The target is a six-bladed beta-propeller from Deferribacterales, possibly one domain of a larger protein. The site lies mostly on its loops, which mix aromatic and charged side chains.

Target sequence: MKILLAAVIIFSAITQGHALEFSASLLYKVTSGKQTTPADVVIESSDTAGVYDAFNGSYTVYKNGSAVSSVKKEFLKGGNCFVRNGNYYLFCNSKGHSLDMISSKFEVYSSAKLAVFDPTDVVVSSGYAYVADNDNHRIVKIDLAEAKEAASAGRYGKERLQFWYPYAVAFNQSGQLLVSEVLNTRIQKITKELKFYEFIGGWGINQGQFYRPTGIALHKGVNLFVADGYTGLIQYFDKDGKFAGVLTDASGKKLRFGSVTHIRINGNTLAVVDAFEKTVFIFQLKEKN

Starting 81-residue minibinder: MSVKEKMKGMNREERKKLSKELIKEYIEEFGMEEPDINDEEAALEFYHKALKKALKRGIDKELYKNRLDVQVEIMLLFKEE

The two are predicted to dock like this:
């Protein structure tokens, strides 16, 4: 007597996914004059942003688009980034080969100076600053309490843990560091221990590819936004690093900038530094779905 | 005529020759060291550094755009290998 074969029940759950979609509504913009270089922006709150100008060495705070204070300091000239960390700022002092800690009174109270250093962006985790060292093709980890290099990783190249002009850095909610590489035309994701994780993007004209990736930011630590300094577009990616779309205005029209150097996101506020137009744009970011 | 328009219809060798000529112009404008022009990656680094200097000086839109177009054309040459 032949035995009946057991039926295999395959249960498949049909998951109805929502297409990830972001748009940005302009709240205000700040356009600067001829002798200016808006280089970075700090989103202090949804209605308050500070603009760092590398030509003037100034930091000007805007509330609802109106200037409410301004500070000029000679030591602020020629920097590449200006980032809030709690009650003080971090300044990418490329001219001085340092990462400077700047008080709320705009005085340098600590400085991590290196023999060679071209800082272009910084992000903080657990008392350490992770710095893109652009000209030296590396990531530098700085102990903020000691104001000293704790570790570094990378050299010129195209392989894992190699970089070609790393420019911008951000952490995701999993504590992984994302690094834009201008001339490798990609994002490299690494651990806090400076170990390779994965690549995102590459050279090309297709969706999720780049000509000149520069500023990056994460929305709520989840979705990566990447500015392209050539196309003038901002692309965004899902939690798994897959291309999800191109940023539009509220009407669905693609936003196009001149040449973006930095983007910043705090909550649902997006700031875009357009070096070509000498303009800082402040948007309300909206996720549909 | 923009650099992009000049390069339209040029073959690979012609685009390399124009890029080498433009390196001299950028050296003079920004006081940069001449790159090893036998290394296409060195040429890309040169233009990247030139773009960084142009951004900091607040150079006009047309000149900045032309330099960015040259960088993209060099990347296209490199990727075509």
């Amino acid at each position: 007597m032949k035995i009946l074969l057991a039926a295999v029940i395959i249960f498949s759950a049909i998951t109805q996914g929502h297409a990830l979609e972001f748009s940005a509504s302009l709240l205000y913009k700040v356009t600067s004059g001829k002798q200016t270089t808006p280089a970075d922006v700090v989103i202090e709150s949804s209605d308050t942003a500070g603009v760092y100008d590398a030509f003037n060495g100034s930091y000007t705070v805007y509330k609802n688009g109106s200037a409410v204070s301004s500070v000029k300091k000679e030591f602020l000239k020629g920097g590449n980034c200006f980032v809030r960390n709690g009650n003080y700022y971090l300044f990418c002092n490329s001219k001085g080969h340092s990462l400077d800690m700047i008080s709320s009174k705009f005085e340098v109270y600590s400085s991590a100076k290196l023999a060679v250093f071209d800082p272009t962006d910084v992000v903080v985790s657990s008392g350490y600053a992770y710095v893109a060292d652009n000209d030296n093709h590396r990531i530098v980890k700085i102990d903020l309490a000691e104001a000293k290099e704790a570790a570094s990783a990378g050299r010129y190249g195209k392989e894992r843990l190699q970089f070609w002009y790393p420019y911008a850095v951000a952490f995701n909610q999993s504590g992984q560091l994302l690094v834009s590489e201008v001339l490798n035309t990609r994002i490299q994701k690494i651990t806090k221990e400076l170990k390779f994780y994965e690549f995102i993007g590459g050279w090309g004209i297709n969706q999720g590819q780049f000509y000149r990736p520069t500023g990056i930011a994460l929305h709520k630590g989840v979705n990566l936004f990447v500015a392209d300094g050539y196309t003038g577009l901002i692309q965004y990616f899902d939690k798994d690093g897959k291309f999800a779309g191109v940023l539009t205005d509220a009407s669905g029209k693609k936003l196009r900038f001149g040449s973006v150097t930095h983007i910043r996101i705090n909550g649902n506020t997006l700031a875009v530094v357009d070096a070509f137009e000498k303009t800082v744009f402040i948007f309300q970011l909206k996720e549909k779905n | 005529m923009s650099v992009k328009e000049k390069m339209k219809g040029m073959n690979r060798e012609e685009r390399k020759k124009l890029s080498k000529e433009l390196i001299k112009e950028y050296i003079e404008e920004f006081g940069m060291e001449e790159p090893d022009i036998n290394d296409e990656e060195a040429a890309l680094e040169f233009y990247h550094k030139a773009l960084k200097k142009a951004l900091k000086r607040g150079i006009d839109k047309e000149l900045y755009k032309n330099r960015l177009d040259v960088q993209v054309e060099i990347m296209l040459l490199f990727k075509e290998e």

All structures and binding effects here were computed, and only experiments could confirm them. Each mutant was made from and compared with the reference, meaning the best design so far. Changes always refer to binder residues.

## Mutant 1: K49E/Y64F/D69A

On helix 3, K49 grazed target Y165. On helix 4, Y64 hydrogen-bonded to target S259 and lay against F276, while D69 bonded to target Y230. Predicted binding was reduced, and the binder could not be placed reliably. Removing hydrogen-bonding groups may have contributed, but no single change could be blamed.

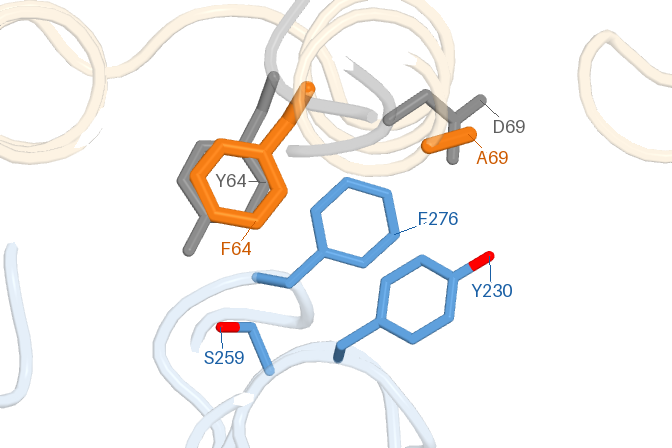
Y64F and D69A near target Y230, S259 and F276, with old side chains gray, new ones orange and target residues blue. Dashes in these pictures mark polar contacts in a single prediction; a bond that most other predictions lack is treated as absent in the text.

## Mutant 2: L76I

L76, on helix 4, rested against target W203. Predicted binding was essentially unchanged, and the change was not kept. Isoleucine met the same ring, apparently an equivalent hydrophobic contact.

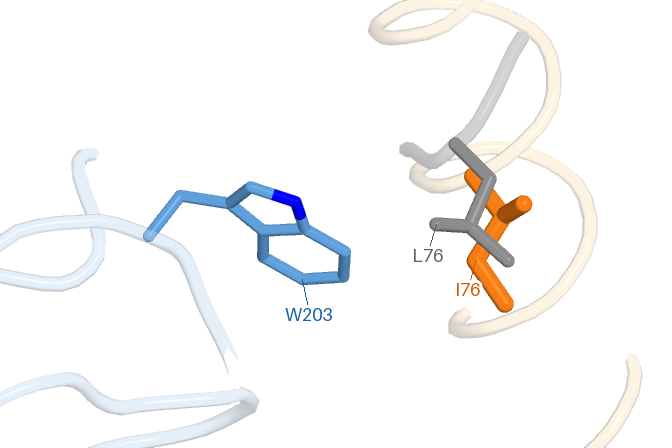
L76I beside target W203.

## Mutant 3: E45F/H48L/Q71W

E45, on helix 3, hydrogen-bonded to target W164 and touched Y165. Nearby H48 sat against target Y165, V182 and L183, and both it and Q71 on helix 4 bonded to target R212. By the model, this mutant was far less likely to bind. No dependable pose emerged, perhaps because hydrophobic groups, some bulky, replaced a whole polar cluster.

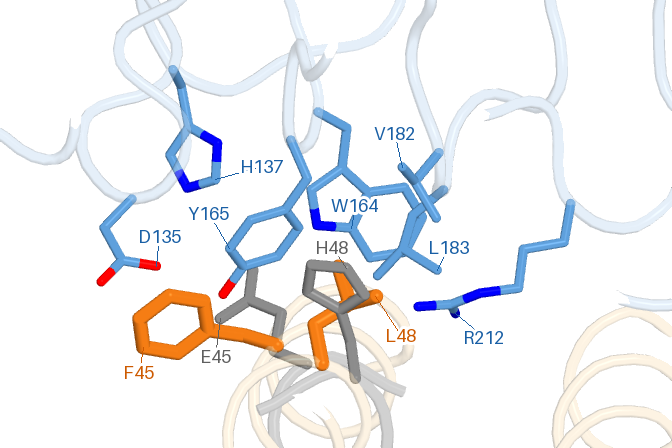
H48L and E45F laid onto the reference pose, near target W164, Y165, L183 and R212.

## Mutant 4: H48L/L55F/Y64F/D69E

H48, Y64 and D69 hydrogen-bonded to target R212, S259 and Y230 respectively, while L55 on helix 3 brushed target T37, T261 and A275. The modelled interaction stayed about as strong, so the reference stood. F55 settled against target T37, A39, T261 and A275, and L48 and F64 retained packing, but the old hydrogen bonds vanished. Gains and losses may have cancelled.

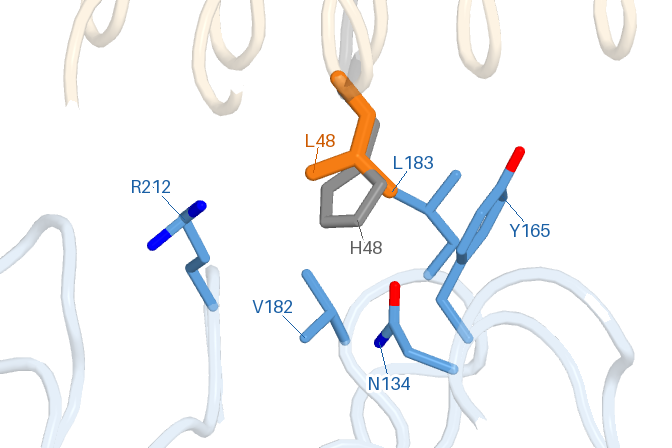
H48L among target Y165, V182, L183 and R212.

## Mutant 5: E45F/K56Q/Y64F/K79Q

E45 engaged target W164 and Y165, K56 skimmed target F55 and G78, Y64 met target S259 and F276, and K79 leaned on target W203. Predicted binding was greatly reduced, with no trustworthy pose. E45F was shared with mutant 3, making it a suspect, although it was never tested alone.

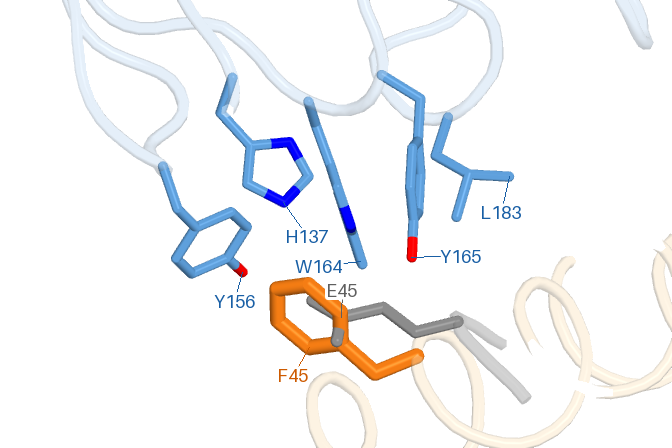
E45F near target Y156, W164 and Y165.

## Mutant 6: E45M

Here only E45, the hydrogen-bond partner of target W164, changed. The modelled interface improved, and this became the reference. Methionine gave up the bond but lay against target Y156, W164 and Y165, suggesting that a flexible chain could adapt to these rings.

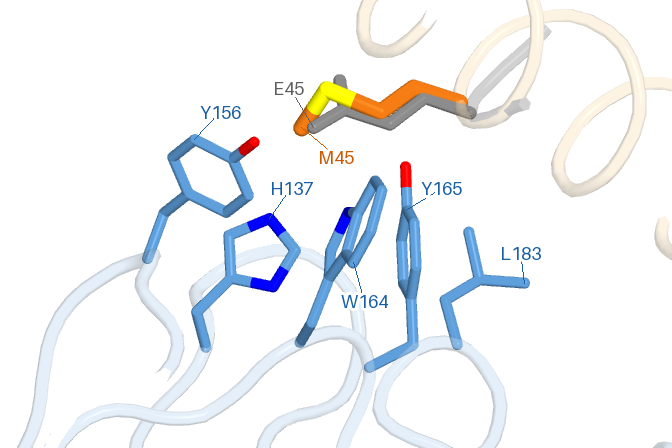
E45M with target Y156, W164 and Y165.

## Mutant 7: M45D/M75Q

M45 occupied that aromatic patch, and M75 on helix 4 touched target L183 and W203. The pair was predicted to stabilize the complex and was carried forward. D45 hydrogen-bonded to target W164 and Y165, while Q75 stayed against target W203 and bonded to R212. Tryptophan and tyrosine have polar edges, which a short carboxylate may suit, though either change could have supplied the gain.

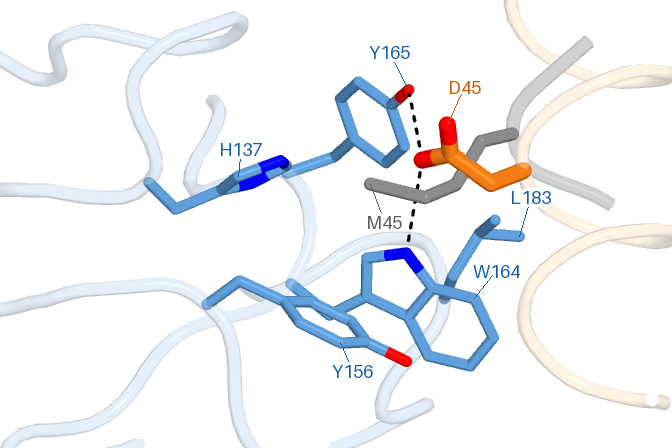
M45D beside target Y156, W164 and Y165.

## Mutant 8: L44W/D45S/K61M/V72E

L44 and D45 contacted target W164. On helix 4, K61 formed a salt bridge with target E277, and V72 sat against target Y211 and Y230. The modelled interface deteriorated sharply. The binder shifted, and neither M61 nor E72 held a steady contact. Plausible causes included the lost charge pair, a carboxylate facing aromatic rings, and extra bulk at 44.

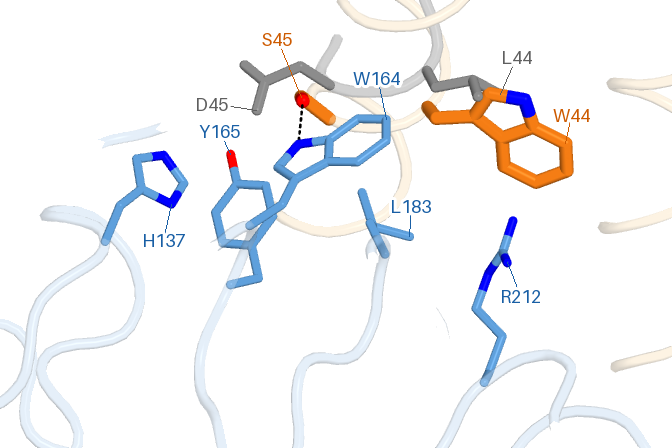
D45S and L44W near target W164, Y165 and R212.

## Mutant 9: L55R

L55 had no persistent target contact in this reference. Predicted binding stayed about level, so leucine remained. Arginine reached target S259 with a hydrogen bond, which perhaps only repaid the cost of ordering a long side chain.

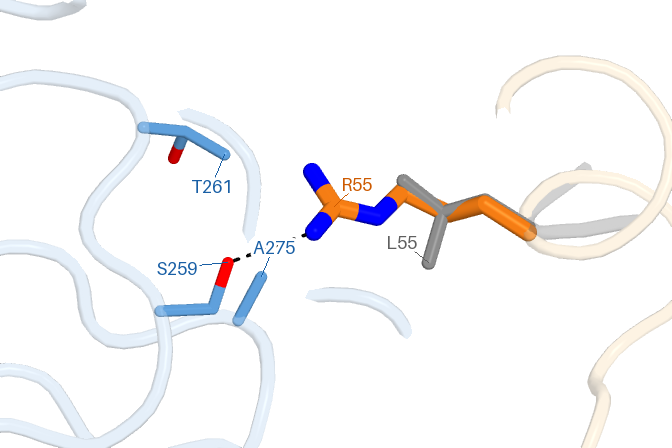
L55R near target S259, T261 and A275.

## Mutant 10: G58N/Q71K

G58, in the loop between helices 3 and 4, had no steady partner, while Q71 hydrogen-bonded to target R212. The modelled interaction got weaker. N58 bonded to target K278 and the K34 backbone, but binder D45 and Q75 lost bonds to target W164 and R212. K71 lay near the positive R212 with no compensating contact of its own, which may have outweighed the loop's gains.

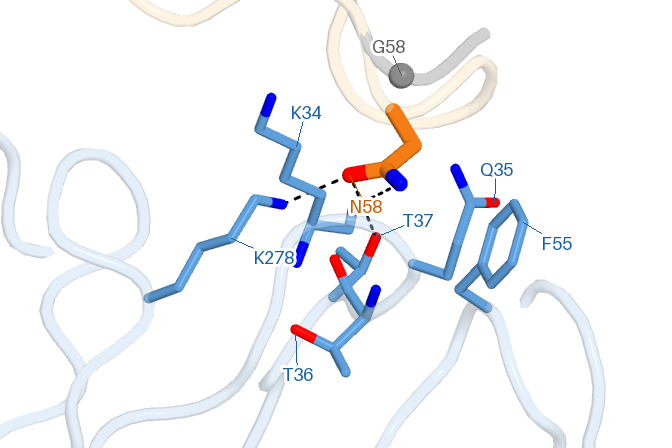
G58N near target K34, F55 and K278.

## Mutant 11: E41K/L55R/G58N

E41, on helix 3, formed a salt bridge with target K158 and a hydrogen bond with Y156. Binder L55 and G58 lacked steady contacts. Predicted binding was improved, and all three changes entered the reference. K41 lay against target Y156 while binder E40 took over the salt bridge. R55 bonded to target S259, and N58 to target K278 and the T36 backbone. Since L55R alone had been neutral, the gain probably needed at least one of the others.

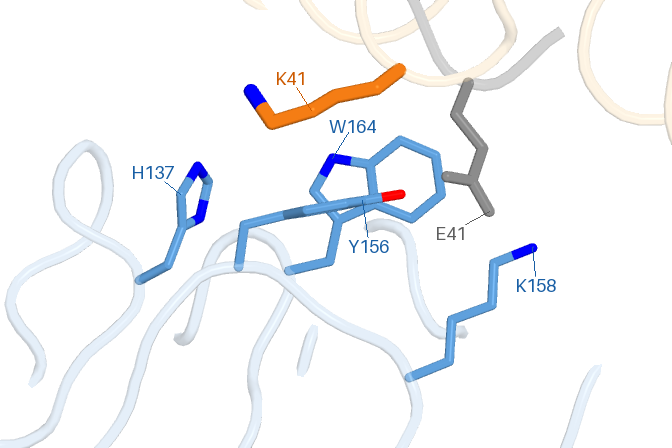
E41K beside target Y156, K158 and W164.

## Mutant 12: K65G

K65, on helix 4, rested on target F276. The change was predicted to destabilize the complex. Glycine hardly reached the ring, so the likely costs were lost packing and a more flexible helix.

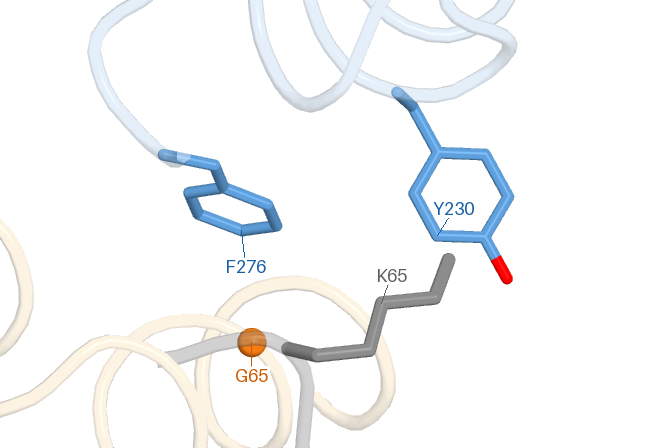
K65G near target Y230 and F276.

## Mutant 13: L44E/K52E/L68V

L44 touched target W164, and L68 on helix 4 touched target R212 and Y230. K52, on helix 3, made salt bridges with target D118 and D135 and bonded to N134. The modelled interaction became much weaker. E44 still met target W164, but V68 kept only Y230, and E52 lost its partners. Facing the aspartates with a negative charge was probably costly, though that change was not isolated.

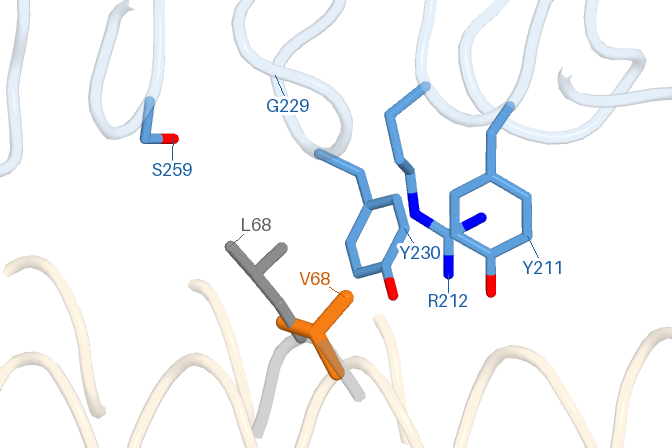
L68V near target R212 and Y230.

## Mutant 14: K65Q/L68F

K65 lay on target F276, and L68 against target R212 and Y230. The model rated this mutant less likely to bind. Both replacements kept those partners, and F68 added target G229, so the contacts did not explain the decline.

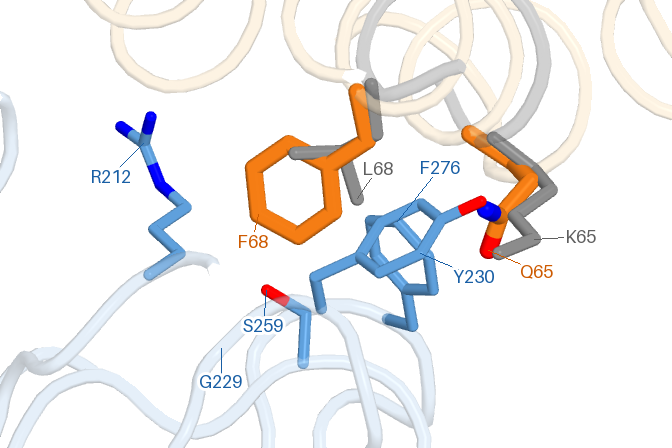
L68F and K65Q with target R212, G229, Y230 and F276.

## Mutant 15: R67V/L76T

On helix 4, R67 had no lasting target contact, and L76 touched target W203. The modelled interface improved, and both changes were kept. V67 remained unengaged and T76 still met W203, but binder Q71 regained its bond to target R212 and Q75 bonded to the target L183 backbone. The benefit may therefore have been indirect.

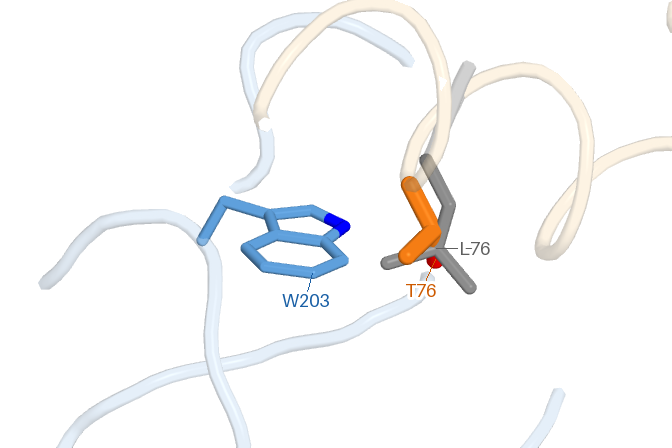
L76T beside target W203.

## Mutant 16: M7Y/R57Q/D69H/Q71K

M7 on helix 1 and R57 on helix 3 had no steady target partners, while D69 and Q71 bonded to target Y230 and R212 respectively. Predicted binding was improved, and the set was adopted. Y7 and Q57 stayed unengaged, and H69 preserved the Y230 bond. K71 was again near target R212, but unlike in mutant 10 it lay against target L183 and bonded to the Y211 backbone. Those contacts may have offset the repulsion, although no change could be credited individually.

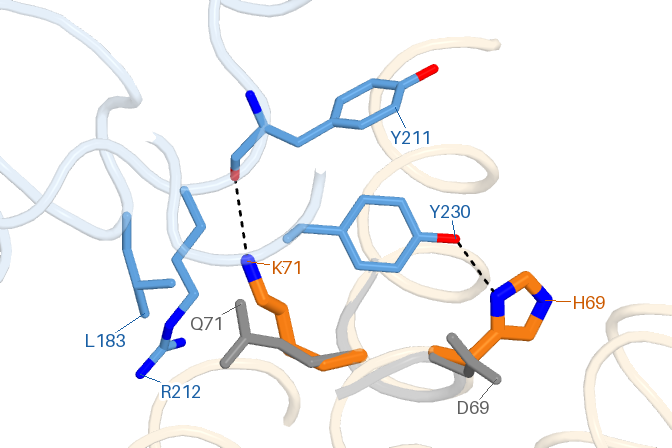
Q71K and D69H with target L183, Y211, R212 and Y230.

## The resulting design

Mutant 16 was the best overall, with predicted binding greatly improved over the start. It carried M7Y/E41K/E45D/L55R/R57Q/G58N/R67V/D69H/Q71K/M75Q/L76T, and its interface was modelled with confidence.

Final sequence: MSVKEKYKGMNREERKKLSKELIKEYIEEFGMEEPDINDEKAALDFYHKALKKARKQNIDKELYKNVLHVKVEIQTLFKEE

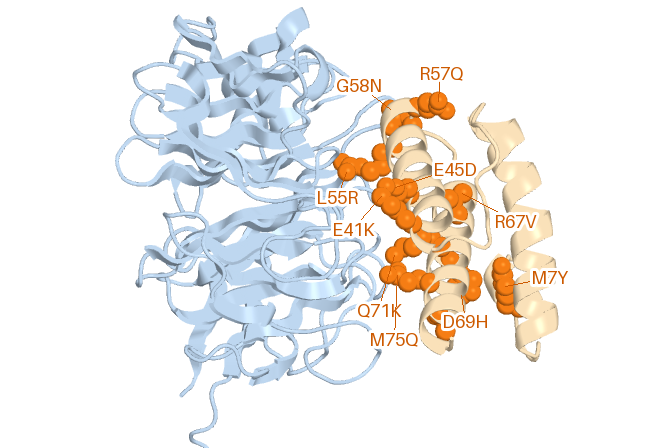
The final complex, with the target pale blue, the binder pale orange and side chains that differ from the start as orange spheres.

## What the predictions favored

The predictions favored helices 3 and 4 covering the target's aromatic residues while pairing with nearby polar groups. On helix 3, that meant leucine at 44 against target W164, a short hydrogen-bond acceptor at 45 for target W164 and Y165, and histidine at 48 against target Y165 and V182. Charges were complementary, with an acid at 40 facing target K158 and lysine at 52 facing target D118 and D135. In the loop, asparagine at 58 reached target T36 and K278.

On helix 4, the favored pattern was lysine at 61 for target E277, Y64 and K65 against target F276, and aliphatic residues at 68 and 72 with a hydrogen-bonding group at 69 around target Y230. Binder Q75 and K79 covered target W203. Lysine at 71 appeared in an improved design only when it found partners to balance the nearby target R212.

The predictions argued against glycine at 65. Less certainly, because these changes came in combinations, they also disfavored phenylalanine at 45, acids at 52 or 72, and replacing the leucines at 44 and 68.